# Side-chain substitutions in a minibinder for a Devosia receiver domain

The target is a response regulator receiver domain-containing protein from Devosia.

Target sequence: MTCITVLVVEDEPLMRMTIVDALEDANFEVHEAEHATSALATLYGNIEIECLVTDVDLGDGMDGLRLASSVHGKWPTMGIIVVSGKDRVMPADVPDAKFFKKPYKPAEIAGMIRELVVARRKHLVRTAAG

Starting minibinder: SSNSSPEERLEKIVDIIKIDIYELHESGDPEDLKEFKDVLKDDDFYKALAKIHDDPERVKEILNALAALVESFIEEAEKQ

Predicted complex (target, then binder):
Amino acid sequence: MTCITVLVVEDEPLMRMTIVDALEDANFEVHEAEHATSALATLYGNIEIECLVTDVDLGDGMDGLRLASSVHGKWPTMGIIVVSGKDRVMPADVPDAKFFKKPYKPAEIAGMIRELVVARRKHLVRTAAG
Amino acid sequence: SSNSSPEERLEKIVDIIKIDIYELHESGDPEDLKEFKDVLKDDDFYKALAKIHDDPERVKEILNALAALVESFIEEAEKQ
Repeated sequence: MTCITVLVVEDEPLMRMTIVDALEDANFEVHEAEHATSALATLYGNIEIECLVTDVDLGDGMDGLRLASSVHGKWPTMGIIVVSGKDRVMPADVPDAKFFKKPYKPAEIAGMIRELVVARRKHLVRTAAG
Repeated sequence: SSNSSPEERLEKIVDIIKIDIYELHESGDPEDLKEFKDVLKDDDFYKALAKIHDDPERVKEILNALAALVESFIEEAEKQ
């Protein structure tokens, strides 16, 4: 079974470390970014990434909702999970995005990543078999 | 592992970015082009991409050239 590679986008260093550590403990390969634009560069440079986990609030610049929309436009099969401390806010143009409100349980995010990536891989296998 | 040389990785990344620029231009919405120009000029984008390649000065020169291409497409779209 090929390792699942994820990108975590979170500007707060302690929050970022917490989720990254939990996902590594769940045997994911984890890339991390503090900003939406560094996340985009990471995605361009690492085609093996299968799922994006982004906080909505990334400080200054492009927020996580805009990031999720941009990622969906370029990588339509990418799994997308959005995390927020506020009431549910979803990117309108990413209908399959999943939402977690803070505080969240890292195990729940790990489980959702597996669901999204399994579905992605099944889709990719079906289109390759055509 | 399917790792390419750093030069081959950079070429592939640049090709992907070029395709994105042309697709944004064909959509005809200059706001998407302006946003992407800002991404290409962003210091955090540059730093993240430069981690992938040995020559950060070359990465910066390439990003400046790509931003100039985007700027030319913005000018075309705004004539519409």

All structures and binding effects described here are predicted by computer, not measured in a laboratory.

## Round 1: E35S + F45I

E35S + F45I is strongly disfavored by the calculation. In the parent, here the starting design, E35 on helix 2 forms a salt bridge with target R66, and F45 on helix 3 rests against target T37, L40, A41 and Y44. Serine lacks glutamate's charge and reach, while isoleucine trades a broad ring for a smaller, branched shape. Either loss could matter, but the variant has no reliable bound structure to inspect. The parent stays.

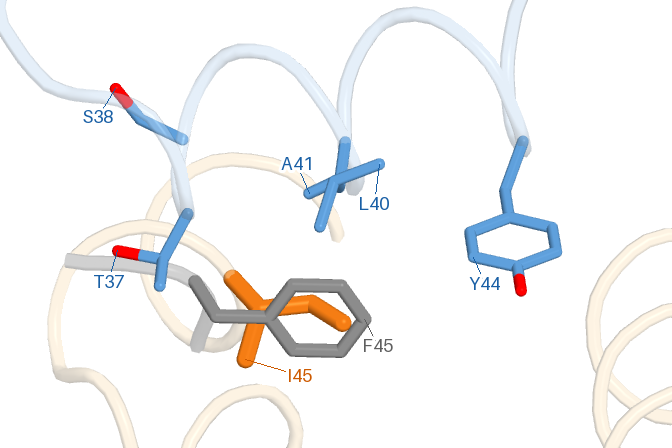
F45I overlaid on the parent's pose near target T37, L40, A41 and Y44, with the old side chain gray, the new one orange and target residues blue. Each close-up shows one of several predicted models, with close polar atoms joined by dashes; only those that persist from model to model count as bonds in the text.

## Round 2: F36H + F45Y

The calculation heavily disfavors F36H + F45Y, and cannot place the variant with confidence. Both of the parent's phenylalanines, F36 on helix 2 and F45, touch target Y44. The replacements keep aromatic rings but add polar atoms, which may be costly to bury without hydrogen-bond partners. Neither is kept.

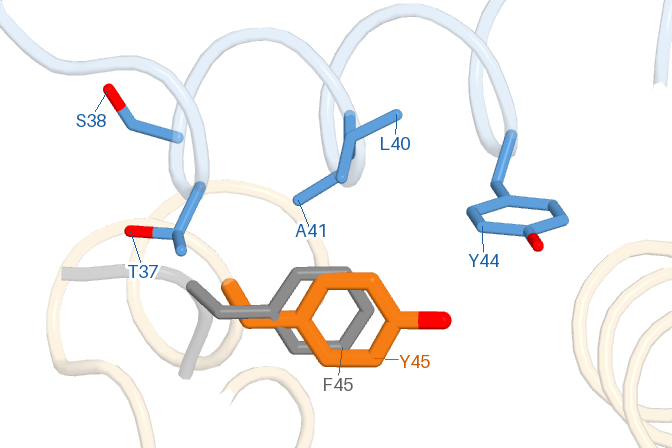
F45Y superimposed on the parent's pose beside target T37, L40, A41 and Y44.

## Round 3: D20L + E35D

D20L + E35D is disfavored by a wide margin. The parent's D20, on helix 1, lies against target Y44 and hydrogen-bonds to it, a bond that leucine's side chain cannot make. Aspartate at binder position 35 keeps the negative charge but is one carbon shorter, perhaps too short for target R66. With the binding mode uncertain, both explanations remain inferences, and the parent stands.

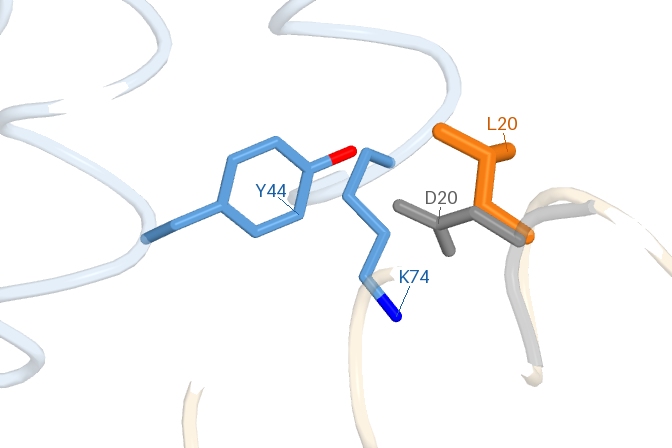
D20L laid onto the parent's pose, with target Y44 and K74.

## Round 4: I17Q + A48T

With I17Q + A48T, the design is sharply disfavored and has no dependable docked arrangement. In the parent, I17 on helix 1 offers a nonpolar surface to target Y44, and A48 on helix 3 sits against target S38. Glutamine makes the first contact more polar, and threonine may crowd the second. Both are dropped.

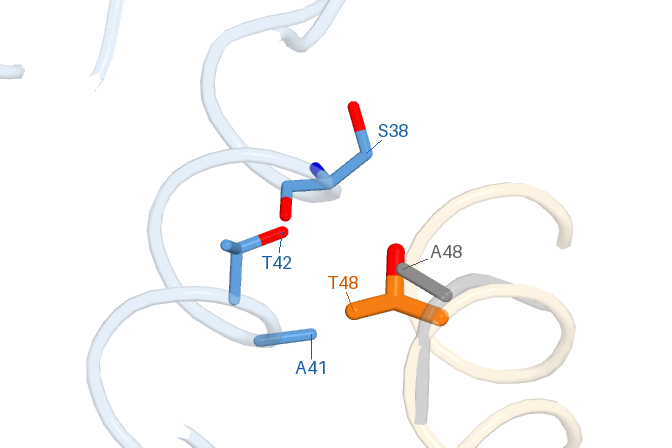
A48T overlaid on the parent's pose near target S38, A41 and T42.

## Round 5: E35R + D44E

The calculation strongly disfavors E35R + D44E. Arginine at binder position 35 puts a positive charge where the parent pairs with the positive R66 of the target, so attraction could become repulsion. D44E lengthens a helix 3 side chain that touches target H35. The charge reversal is the more obvious suspect, though the resulting complex is too uncertain to confirm it. The parent remains.

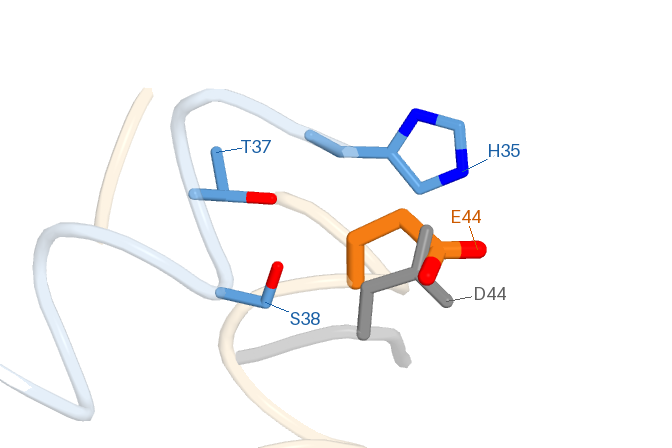
D44E with target H35, T37 and S38.

## Round 6: R9Q + I17L

R9Q + I17L is disfavored, though less severely than the earlier variants. On helix 1, the parent's R9 hydrogen-bonds to the backbone of target G45, which the shorter, neutral glutamine may struggle to reach. Leucine keeps binder position 17 nonpolar but moves the branch point, possibly changing its fit against target Y44. No trustworthy placement emerges, and neither substitution is retained.

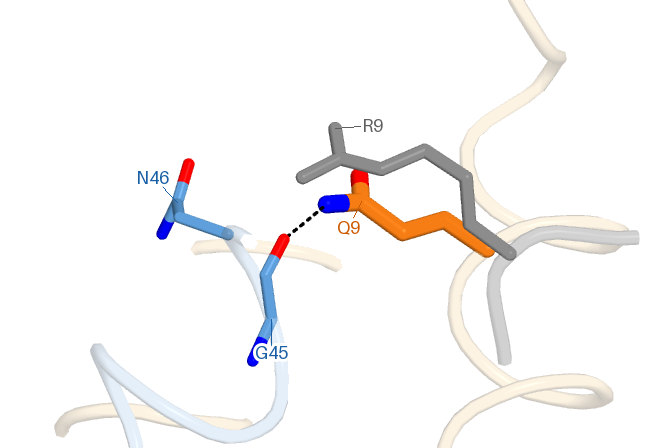
R9Q alongside target G45 and N46.

## Round 7: D32L + F36W + V39A

D32L + F36W + V39A is heavily disfavored by the calculation, leaving the binder's position unresolved. All three sites are on helix 2. The parent's D32 has no lasting target contact, while F36 meets target Y44 and V39 meets target L40. Enlarging the ring and trimming the valine could spoil a close fit, although leucine's effect cannot be separated out. The parent holds.

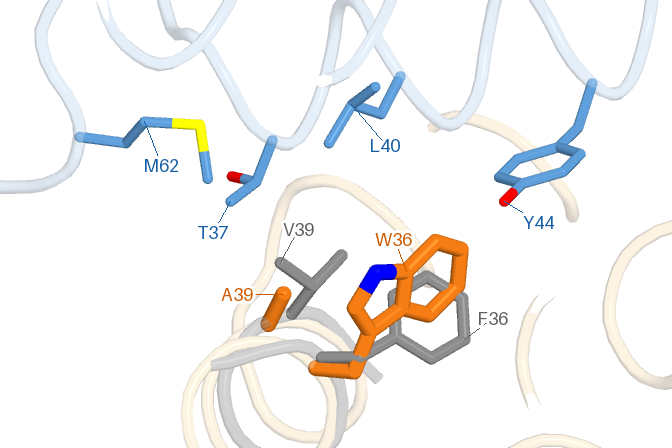
F36W + V39A superimposed on the parent's pose near target T37, L40, Y44 and M62.

## Round 8: I13Q + D32G

The calculation disfavors I13Q + D32G by a large margin and finds no convincing bound arrangement. The parent's I13, on helix 1, covers target Y44 and G45. Glycine has no side chain, so a nonpolar neighbor can approach closely, a role glutamine may fill poorly. D32G removes no steady contact, but the added flexibility could weaken helix 2. Both are discarded.

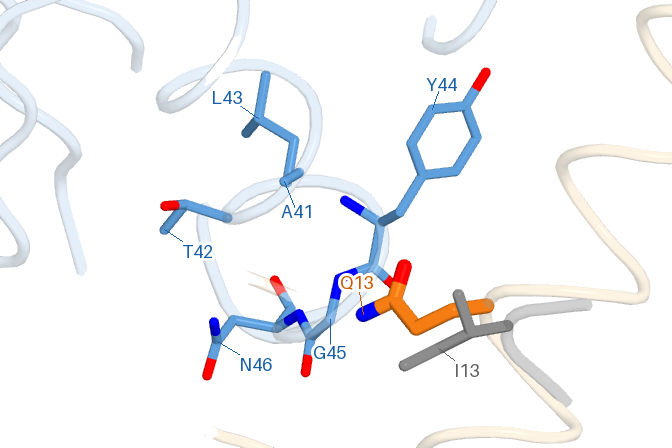
I13Q laid onto the parent's pose beside target Y44, G45 and their neighbors.

## Round 9: K12I + I17V

K12I + I17V is favored by the calculation. On helix 1, K12 had no consistent target contact, whereas I12 grazes target I47. V17 is smaller than isoleucine but keeps its branching near the backbone and its contact with target Y44.

The binder also shifts. Its V39 gains target A41, and its loop residue D42 gains target S38 and A41. In exchange, binder I13 leaves target Y44, and the hydrogen bonds from binder R9 to target G45 and from binder D42 to target T37 disappear. The new seating may explain the gain, but neither substitution can take sole credit. This variant becomes the parent.

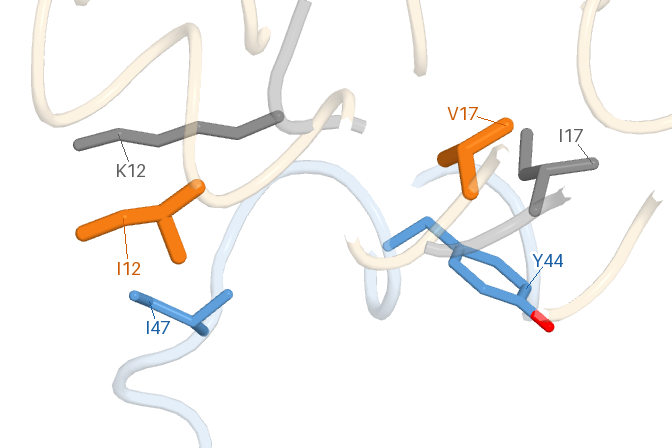
K12I + I17V with target Y44 and I47.

## Round 10: I16L + V39I

I16L + V39I is disfavored by the calculation. On helix 1, L16 touches target Y44 just as I16 did. The larger I39, however, meets target T37, L40 and M62, where valine met L40, A41 and Y44.

The binder moves again, recovering the hydrogen bonds and the I13 contact lost in round 9. But its F36 parts from target Y44, and its D42 from target S38 and A41. Those packing contacts may be worth more than the restored bonds. The round 9 parent stays.

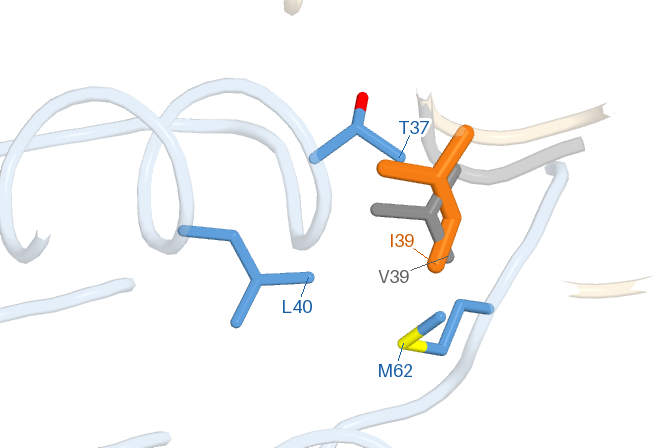
V39I near target T37, L40 and M62, with the parent laid onto the new pose.

## Round 11: S5R + D42H

The calculation favors S5R + D42H. Binder position 5, in a loop, makes no steady target contact as either serine or arginine. H42 touches the same target residues as aspartate did: T37, S38 and A41. The new interaction is elsewhere, a salt bridge from binder R9 to target E48. Removing a charge from a packed site could help, but the contacts do not reveal which substitution matters. Both carry forward.

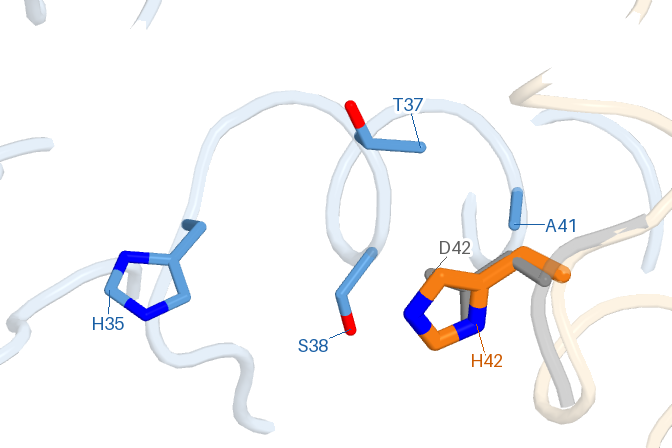
D42H beside target H35, T37, S38 and A41.

## Round 12: I16K + H42N + E57A

I16K + H42N + E57A is favored over the parent. Binder K16 keeps isoleucine's contact with target Y44, adds W75 and hydrogen-bonds to the backbone of target K74. Lysine plausibly suits this site because its carbon chain can lie along aromatic rings while its amino tip reaches a backbone oxygen.

Binder N42 preserves the contacts with target T37, S38 and A41, and V39 registers a gained contact with target Y44. Position 57, on helix 4, has no regular target contact before or after. K16 offers the clearest explanation, though it is not tested alone. All three enter the new parent.

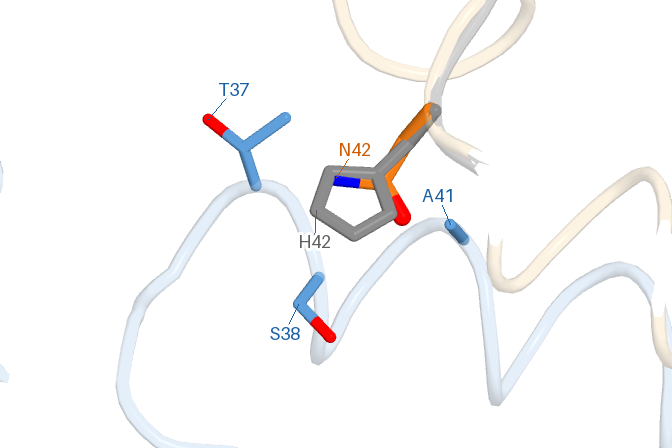
H42N with target T37, S38 and A41.

## Round 13: I12F + D20T + F45N

The calculation strongly disfavors I12F + D20T + F45N, with no credible docking. Phenylalanine adds bulk where binder I12 meets target I47. Threonine can hydrogen-bond, but may not reproduce binder D20's bond to target Y44. Asparagine removes the F45 ring, which now covers target A41, Y44 and G45. Any of these could be responsible, and the parent is unchanged.

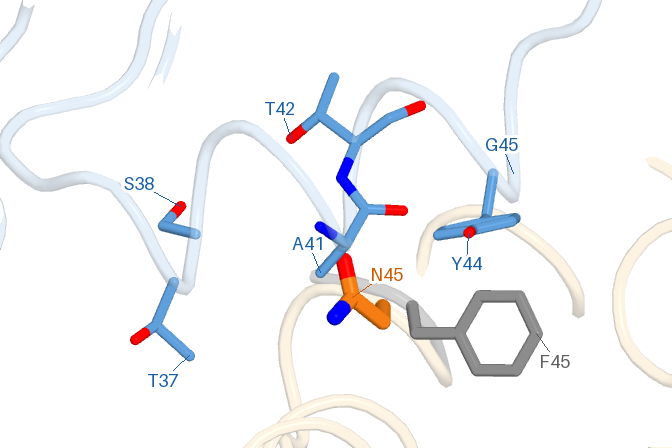
F45N overlaid on the parent's pose near target A41, Y44 and G45.

## Round 14: E35R + F36W

E35R + F36W is disfavored by a wide margin. Binder R35 gives up the salt bridge to target R66, instead resting on target H35 and hydrogen-bonding to it and to the backbone of target D60. Binder W36 keeps target Y44 and spreads onto T37 and A41.

These additions come with a shifted binder, whose R9 loses target E48, I13 loses G45 and K16 loses W75. New contacts on helix 2 apparently fail to repay the lost salt bridges and helix 1 packing. Neither substitution is kept.

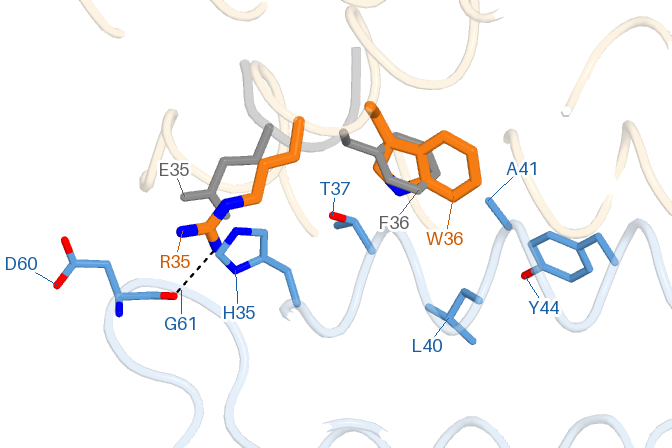
E35R + F36W near target H35, T37, A41, Y44 and D60, with the parent laid onto the new pose.

## Round 15: R9K + L24M

R9K + L24M is neither favored nor disfavored to any clear degree. Binder K9 stays positive but does not maintain arginine's salt bridge to target E48. Farther along helix 1, M24 brushes target K74, where leucine had no stable contact. Either the effects offset each other or both are small. The parent is retained.

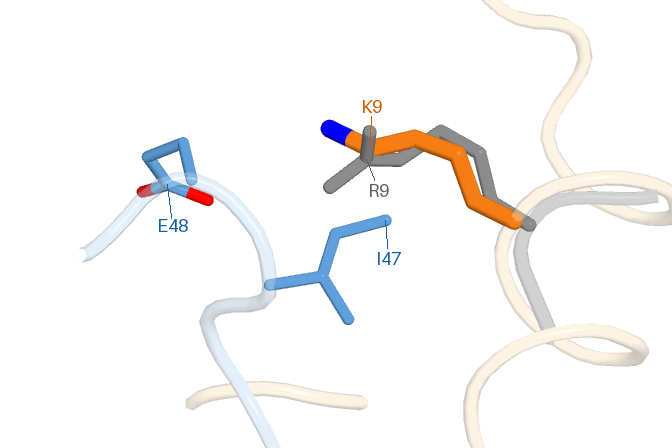
R9K beside target I47 and E48.

## Round 16: K16F + V39F

The calculation heavily disfavors K16F + V39F and yields no reliable complex. Phenylalanine at binder position 16 might contact target Y44 and W75, but cannot supply lysine's hydrogen bond to the K74 backbone. At binder position 39, a large ring may not fit valine's space against target L40, A41 and Y44. Both are rejected.

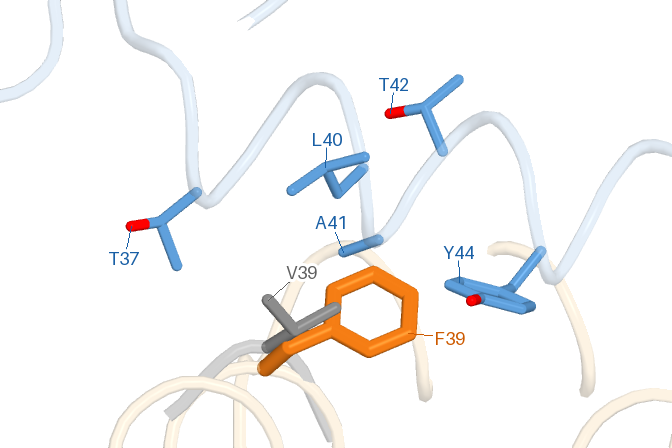
V39F superimposed on the parent's pose near target L40, A41 and Y44.

## What this target wants from a binder

The best design is the round 12 parent, carrying S5R + K12I + I16K + I17V + D42N + E57A. The calculation strongly favors it over the start, and its interface is predicted with confidence.

Final minibinder: SSNSRPEERLEIIVDKVKIDIYELHESGDPEDLKEFKDVLKNDDFYKALAKIHDDPARVKEILNALAALVESFIEEAEKQ

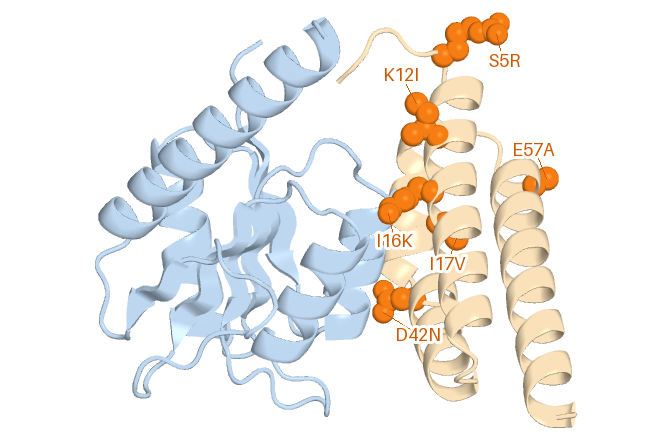
The final complex, with the target pale blue, the binder pale orange and side chains that differ from the start as orange spheres.

The predictions favor a binder that surrounds target Y44, using K16, V17, D20, F36, V39 and F45. That means phenylalanines at 36 and 45, compact valines at 17 and 39, a hydrogen-bonding aspartate at 20, and a long, polar-tipped side chain at 16 that also reaches target K74 and W75.

Around this center, the favored design sets nonpolar I13 and A48 against target G45, and I12 against target I47. Neutral, polar N42 covers target T37, S38 and A41, while binder D44 hydrogen-bonds to S38. Binder E35 pairs with target R66, and every variant replacing it is disfavored. The bridge from binder R9 to target E48 looks more dispensable.

The predictions argue against shortening or reversing the charge of binder E35, replacing either interface phenylalanine, resizing V39, or putting glutamine at 13 or 17. Because every substitution is tested in combination, these preferences are inferences from whole variants.